# Design review: a minibinder against a bacterial mechanosensitive ion channel family protein

The surface covered by the binder combined one face of a target helix with neighbouring strands and loops, presenting aromatic and aliphatic side chains alongside several charged groups. The target was a bacterial mechanosensitive ion channel family protein, possibly a single domain of it. All structures and outcomes here came from a computational model and remain unverified by experiment.

Target sequence: MNPKYGHEVAQAMEDRTEQRDAVIRKAVEETLHPAKIREVRVRESEDHYGDPIYRVDIVLGRDDEKLDTQKAINLWDAVMESLEREGFEVRFPIFTFMTPSEAENEAA

Starting binder, 66 residues: MAAIVRGTIARIRGMEDPEDQFEVYQRFLHFVKHGAKPYLTPQEYKEIIDELVAVIPEILARLRAQ

Predicted complex (target, then binder):
Amino acid sequence: MNPKYGHEVAQAMEDRTEQRDAVIRKAVEETLHPAKIREVRVRESEDHYGDPIYRVDIVLGRDDEKLDTQKAINLWDAVMESLEREGFEVRFPIFTFMTPSEAENEAA
Amino acid sequence: MAAIVRGTIARIRGMEDPEDQFEVYQRFLHFVKHGAKPYLTPQEYKEIIDELVAVIPEILARLRAQ
């Protein structure tokens, strides 16, 4: 197997993953506006039945950042619709909201 | 269908672990919007969604208190 060919395929897959994560982040930011979002972390995972999901950690911009729940109820559809529109694999997103302090403590 | 959905919401609100509670909530919200909706009247659906909106801050407060 040609090592250069394998590297080019791996890089293209990583670039596609980065584009997917950016689509998810943009959908989250637009849905939750004007709440400030520091970071959105995306991991591929499975649910209890083995069905593929995205686990999406949303790190808020401030420890006291308020979420408008009338807007938050739309997160799931907004993310899935954006993924479909941009041509990415659609999986159900499972969100976890974190404050900046919680995100720092988790790294410890 | 409405009674089943409201009963499930009550069970979710009673879950002991708020992390598990929020994951179950997210999946159930999806089911309500995309599975249960055709079997609900428009008024039933609106009331159920309003209740689900109100549950979000309850769960988030429990998660923050941990």
């Amino acid at each position: 197997m040609n090592p250069k060919y394998g590297h080019e395929v791996a890089q293209a897959m990583e670039d596609r993953t980065e584009q997917r994560d950016a689509v998810i982040r943009k959908a989250v930011e637009e849905t939750l506006h004007p709440a400030k979002i520091r970071e959105v972390r995306v991991r591929e995972s499975e649910d209890h039945y083995g069905d593929p999901i995205y686990r999406v950690d949303i790190v808020l911009g401030r420890d006291d950042e308020k979420l408008d729940t009338q807007k938050a109820i739309n997160l799931w559809d907004a993310v899935m619709e954006s993924l479909e529109r941009e041509g990415f694999e659609v999986r159900f997103p499972i969100f976890t909201f974190m404050t900046p302090s919680e995100a720092e403590n988790e790294a410890a | 269908m409405a009674a089943i959905v409201r009963g499930t919401i009550a069970r979710i609100r009673g879950m002991e672990d708020p992390e598990d509670q929020f994951e179950v909530y997210q999946r159930f919200l999806h089911f309500v919007k995309h599975g249960a909706k055709p079997y609900l009247t428009p008024q039933e659906y609106k009331e159920i969604i309003d209740e689900l909106v109100a549950v979000i801050p309850e769960i988030l407060a429990r998660l923050r208190a941990q």

The binder's second helix lay across target I73, W76, M80, F92, I94 and F97, and formed salt bridges with target D47, R55 and D77. Its third helix met target T69, Q70, I73 and F97. Each candidate carried one replacement in the binder and was compared with the parent sequence, meaning the best design up to that point.

## 1. V53S

The binder bearing V53S was predicted to engage the target less tightly than the parent sequence did. In the third helix, valine had rested against target T69, Q70 and I73, whereas serine only grazed I73. The pose shifted, and binder L29 and K33 also lost their hold on I73, although new contacts formed elsewhere. A small polar side chain was probably a poor cover for this partly nonpolar patch. V53 was retained.

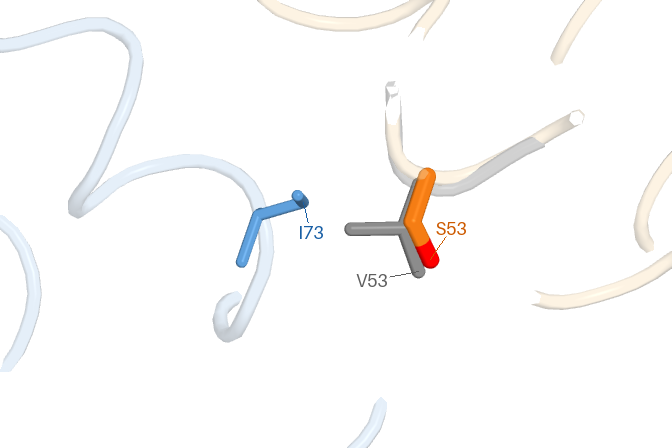
V53S near target I73, with the old binder laid onto the new pose and, as in all close-ups, the old side chain gray, the new one orange and target residues blue. Here and below, any dashes link polar atoms that lie close in one sampled model; the text follows the consensus of the predictions, so the two can differ.

## 2. R27K

As a variant of the parent sequence, R27K was a stronger predicted binder. Arginine in the second helix had formed a salt bridge with target D47 and leaned on target I94. Lysine preserved both interactions and also reached target F92. Its slimmer side chain may have fitted better beside the aromatic ring while still delivering a positive charge to the aspartate. R27K was carried forward.

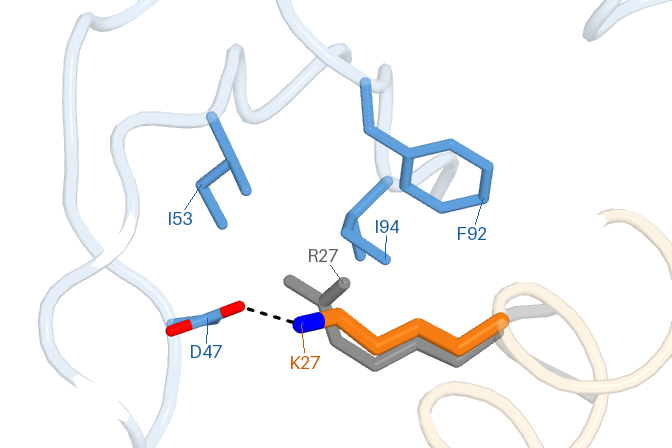
R27K with target D47, I53, F92 and I94.

## 3. E23Q

Following E23Q, the target was expected to be bound less well than by the parent sequence. Glutamate in the second helix had paired with target R55 and touched target I94. Glutamine, similar in size but neutral, kept only the I94 contact. The likely cost was giving up the salt bridge with nothing in return, and E23 stayed.

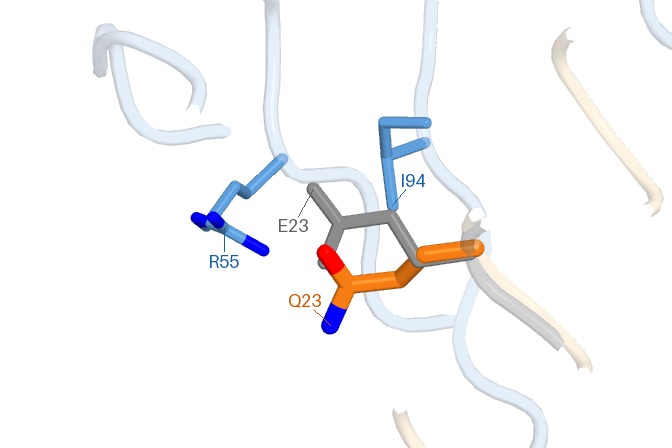
E23Q with target R55 and I94.

## 4. Q26R

The modelled effect of Q26R on affinity was strongly detrimental. Glutamine had occupied the middle of the interface among target W76, F92, I94 and F95, hydrogen bonding to W76 and the backbone of F95. With arginine, the complex could not be placed reliably, so its contacts were unknown. A long, charged side chain was plausibly hard to accommodate in this aromatic setting. The replacement was dropped.

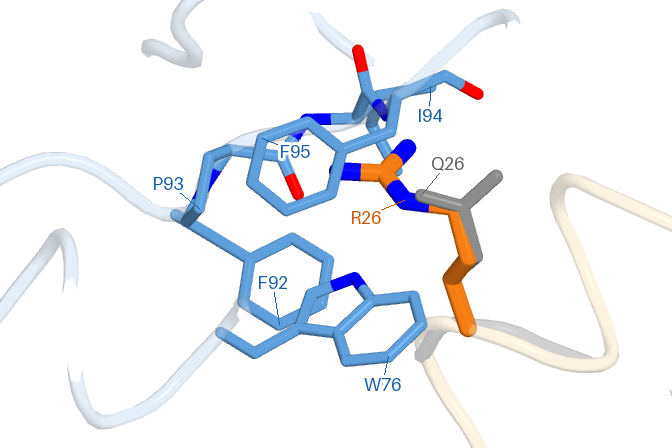
Q26R laid onto the earlier design's pose, with target W76, F92, P93, I94 and F95.

## 5. E23H

The binder bearing E23H was predicted to engage the target far less tightly than the parent sequence did. Like glutamine, histidine still touched target I94 but lost the salt bridge with target R55 and gained no new partner. The contacts did not explain why the penalty was so much larger this time. E23 was again retained.

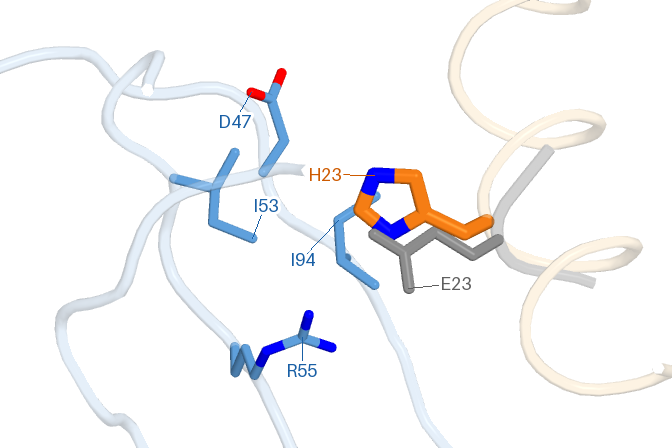
E23H with target D47, I53, R55 and I94.

## 6. Y25L

The Y25L variant was a much weaker binder than the parent sequence in the model. Tyrosine in the second helix had only brushed target I73, and leucine made no consistent contact. There were also losses in the third helix, where binder I56 left target I73 and binder L60 left target F97. This suggested that the large ring helped position the binder's helices against each other. Y25 was kept.

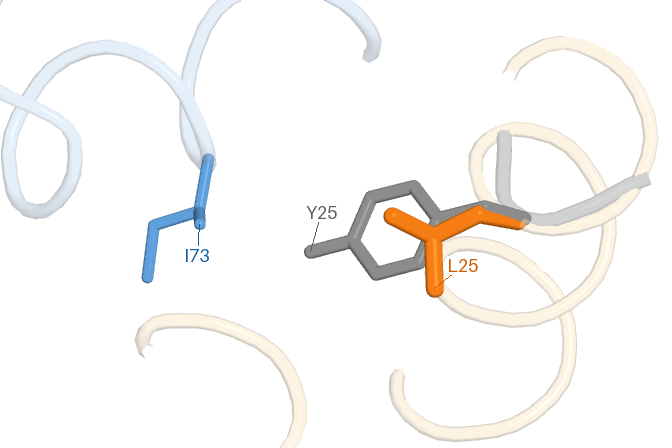
Y25L near target I73.

## 7. L52R

Following L52R, predicted binding was far worse than with the parent sequence. The third-helix leucine had made only marginal contact with target I73, and the arginine candidate gave no dependable arrangement of the complex. One possible reason was that the charge disturbed nonpolar packing within the binder or at the edge of the interface. The replacement was discarded.

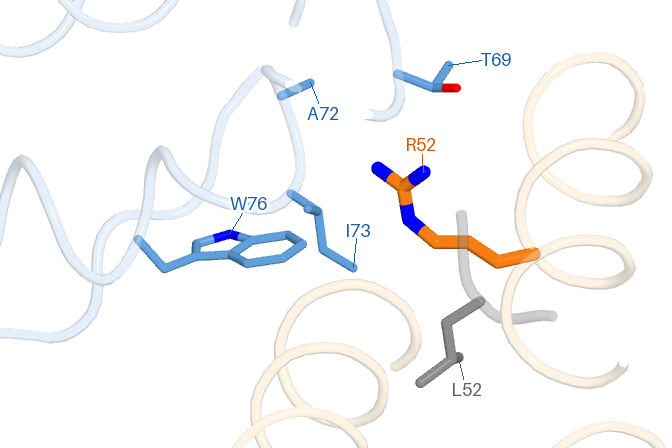
L52R with target T69, A72, I73 and W76.

## 8. L29T

The expected effect of L29T on affinity was detrimental. Leucine in the second helix had spanned target I73 and W76, while the shorter threonine reached only I73. Binder I56 also lost contact with I73. Binder K33 gained a hydrogen bond to target N74, but this apparently did not make up for the thinner nonpolar packing. L29 remained.

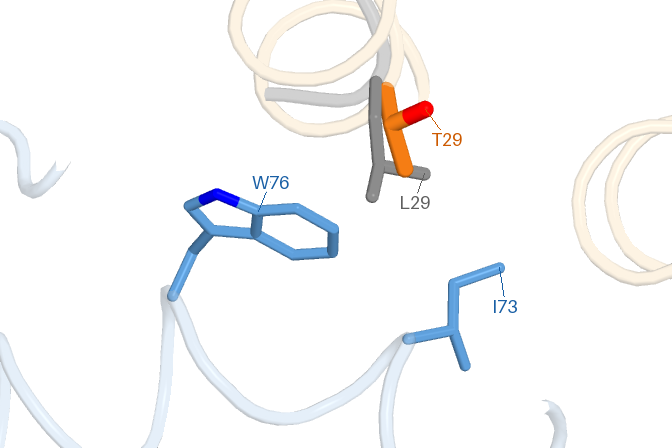
L29T with target I73 and W76.

## 9. Q26A

The binder bearing Q26A was predicted to engage the target about as tightly as the parent sequence did. Alanine still touched target W76 and F92 but gave up glutamine's hydrogen bonds and its contacts with target I94 and F95.

Elsewhere, binder F22 reached target W76 and binder D20 hydrogen bonded to target H48. Against those gains, binder K27 lost packing with target D47 and I94, and binder E23 came close to the like-charged D47. These changes may have balanced out, and glutamine's hydrogen bonds appeared dispensable. With no clear advantage to alanine, Q26 stayed.

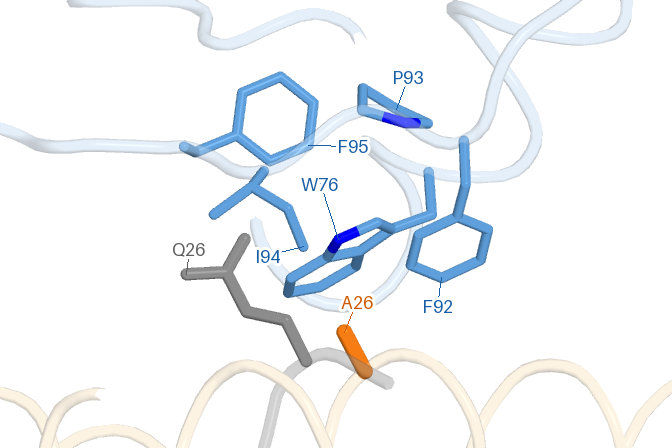
Q26A with target W76, F92, P93, I94 and F95.

## 10. P57D

As a variant of the parent sequence, P57D was a much stronger predicted binder. The contacts did not account for this: proline and aspartate both lay against target T69, and binder I56 even lost its contact with target I73. Proline lacks the backbone amide hydrogen needed for regular helical hydrogen bonding, so removing it may have relieved strain in the third helix. P57D joined R27K in the parent sequence.

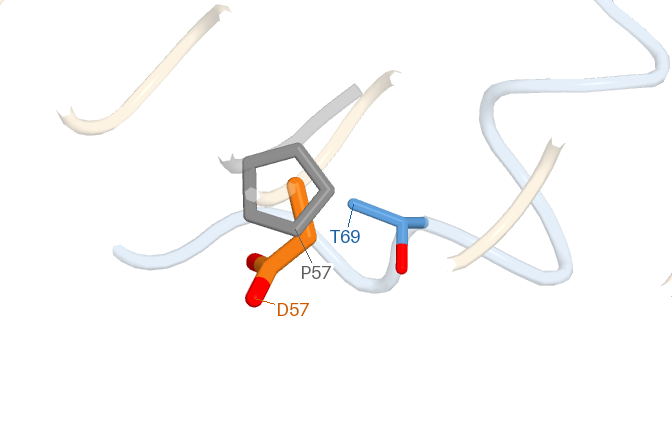
P57D beside target T69.

## 11. I56M

Following I56M, the target was predicted to be bound better than by the parent sequence. Isoleucine had by then been touching only target T69. The longer, more flexible methionine extended across target T69, A72, I73 and W76, and binder D57 gained a hydrogen bond to T69. Fuller coverage of the nonpolar face of the target helix was the likely benefit. I56M was carried forward with R27K and P57D.

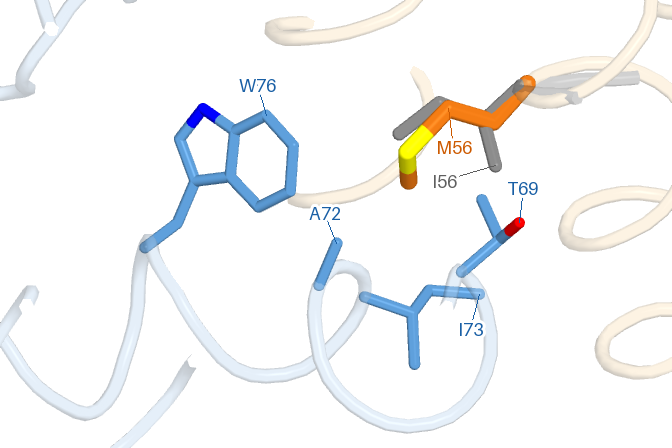
I56M with target T69, A72, I73 and W76.

## 12. E23W

Essentially no effect on affinity was expected from E23W. Tryptophan lost the salt bridge with target R55, but kept the contact with target I94 and spread onto target D47, H48 and I53. This broader packing seemed to compensate for the missing charge pair, which neither glutamine nor histidine had managed. The parent sequence kept E23.

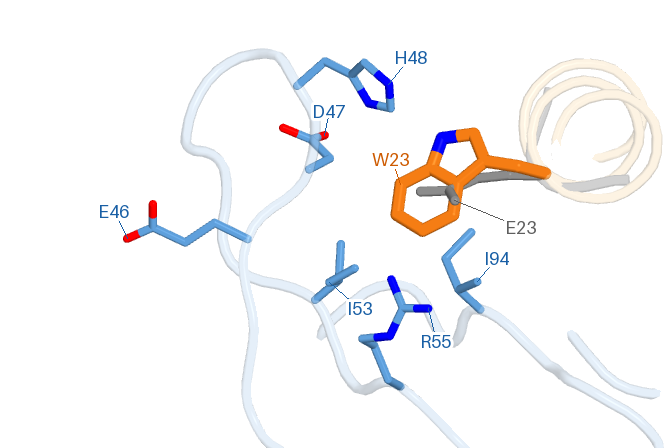
E23W with target E46, D47, H48, I53, R55 and I94.

## 13. Q26T

The binder bearing Q26T engaged the target far less tightly in the model than the parent sequence did. Threonine lost glutamine's hydrogen bonds and touched only target W76 and F92, while binder F22 moved onto W76. Alanine had been tolerated with much the same local contacts, so these could not explain the drop. Threonine's branching next to the backbone may have suited the helix poorly, or its hydroxyl may have been buried without a partner. Q26 was retained.

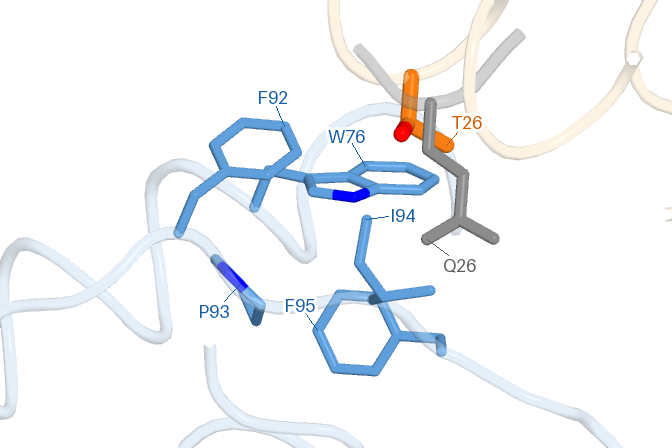
Q26T with target W76, F92, P93, I94 and F95.

## 14. M56G

The M56G variant was predicted to be a much weaker binder than the parent sequence. Glycine, having no side chain, kept none of methionine's contacts with target T69, A72, I73 and W76. The loss probably left that patch uncovered, and glycine may also have loosened the third helix. M56 stayed.

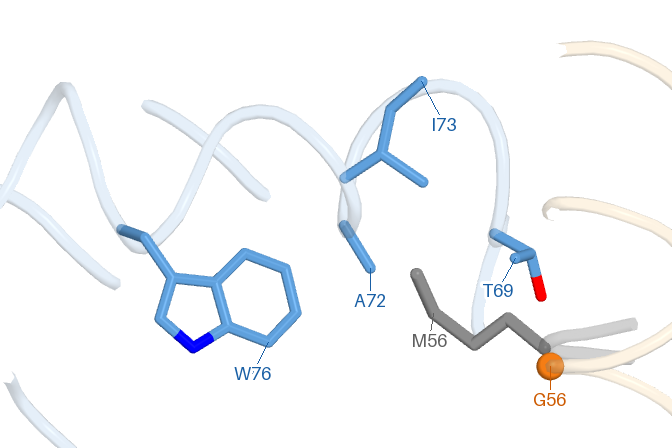
M56G with target T69, A72, I73 and W76.

## 15. Y25E

Following Y25E, the target was expected to be bound far less well than by the parent sequence. Tyrosine's light contact with target I73 disappeared, binder M56 drew away from target A72 and I73, and binder L60 left target F97. A nonpolar and an acidic replacement had now both cost third-helix contacts, supporting the inference that tyrosine acted as a brace. Y25 was kept.

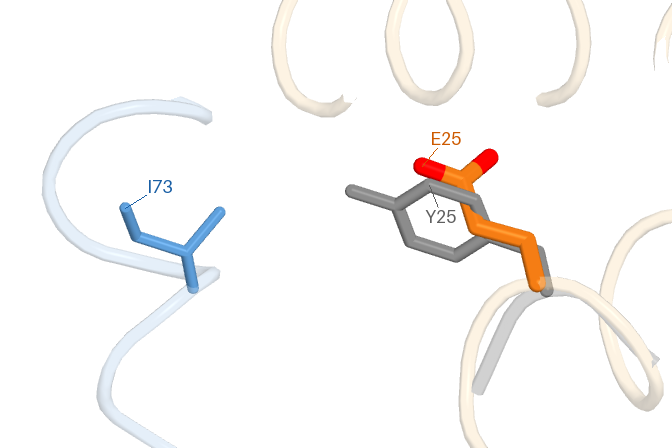
Y25E near target I73.

## 16. D57L

D57L was expected to leave affinity about unchanged. Leucine still rested on target T69 but could not make aspartate's hydrogen bond, while the backbone of binder V53 gained one to T69. That such different side chains fared alike suggested that the earlier gain at position 57 came mainly from removing proline, rather than from adding a charge. D57 remained.

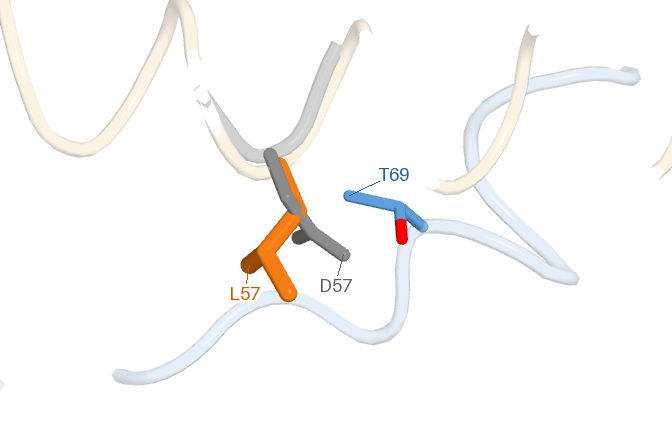
D57L beside target T69.

## The resulting design

The best design combined R27K, I56M and P57D. It was predicted to bind far better than the starting binder, and its interface was modelled with confidence.

Final binder: MAAIVRGTIARIRGMEDPEDQFEVYQKFLHFVKHGAKPYLTPQEYKEIIDELVAVMDEILARLRAQ

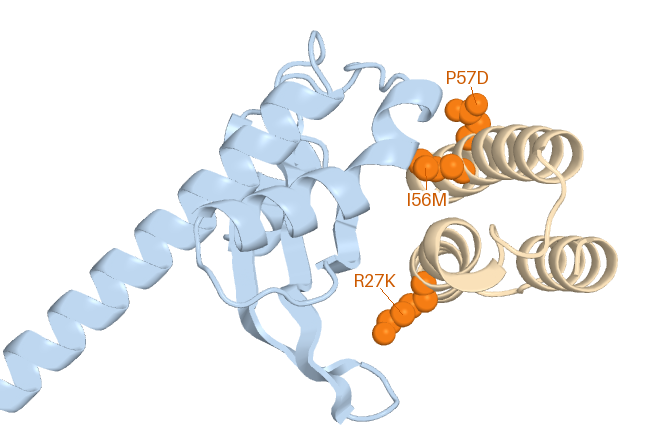
The whole final complex, with the target pale blue, the binder pale orange and the side chains that differ from the start as orange spheres.

## What this target wanted from a binder

The predictions favored nonpolar cover for the target helix from T69 to W76, supplied by binder L29, V53 and M56. Small or polar replacements at these positions were unfavorable. Binder Y25 and L52 also appeared worth preserving despite their slight direct contact. At position 57, aspartate and leucine served about equally, and proline was the residue to avoid.

Facing target W76 and F92, binder position 26 accepted glutamine or alanine, but the predictions ran strongly against arginine and threonine. Position 27 favored lysine over arginine beside target D47 and F92. Position 23 favored either glutamate paired with target R55 or tryptophan with its wider packing, over glutamine or histidine.

The remaining contacts were never varied, so their importance was untested. Binder F22 and L60 met target F97, binder H30 met target M80 and F92, and binder K33 and H34 engaged target D77. In the final model, binder R64 also reached target T99 and the backbone of target D63.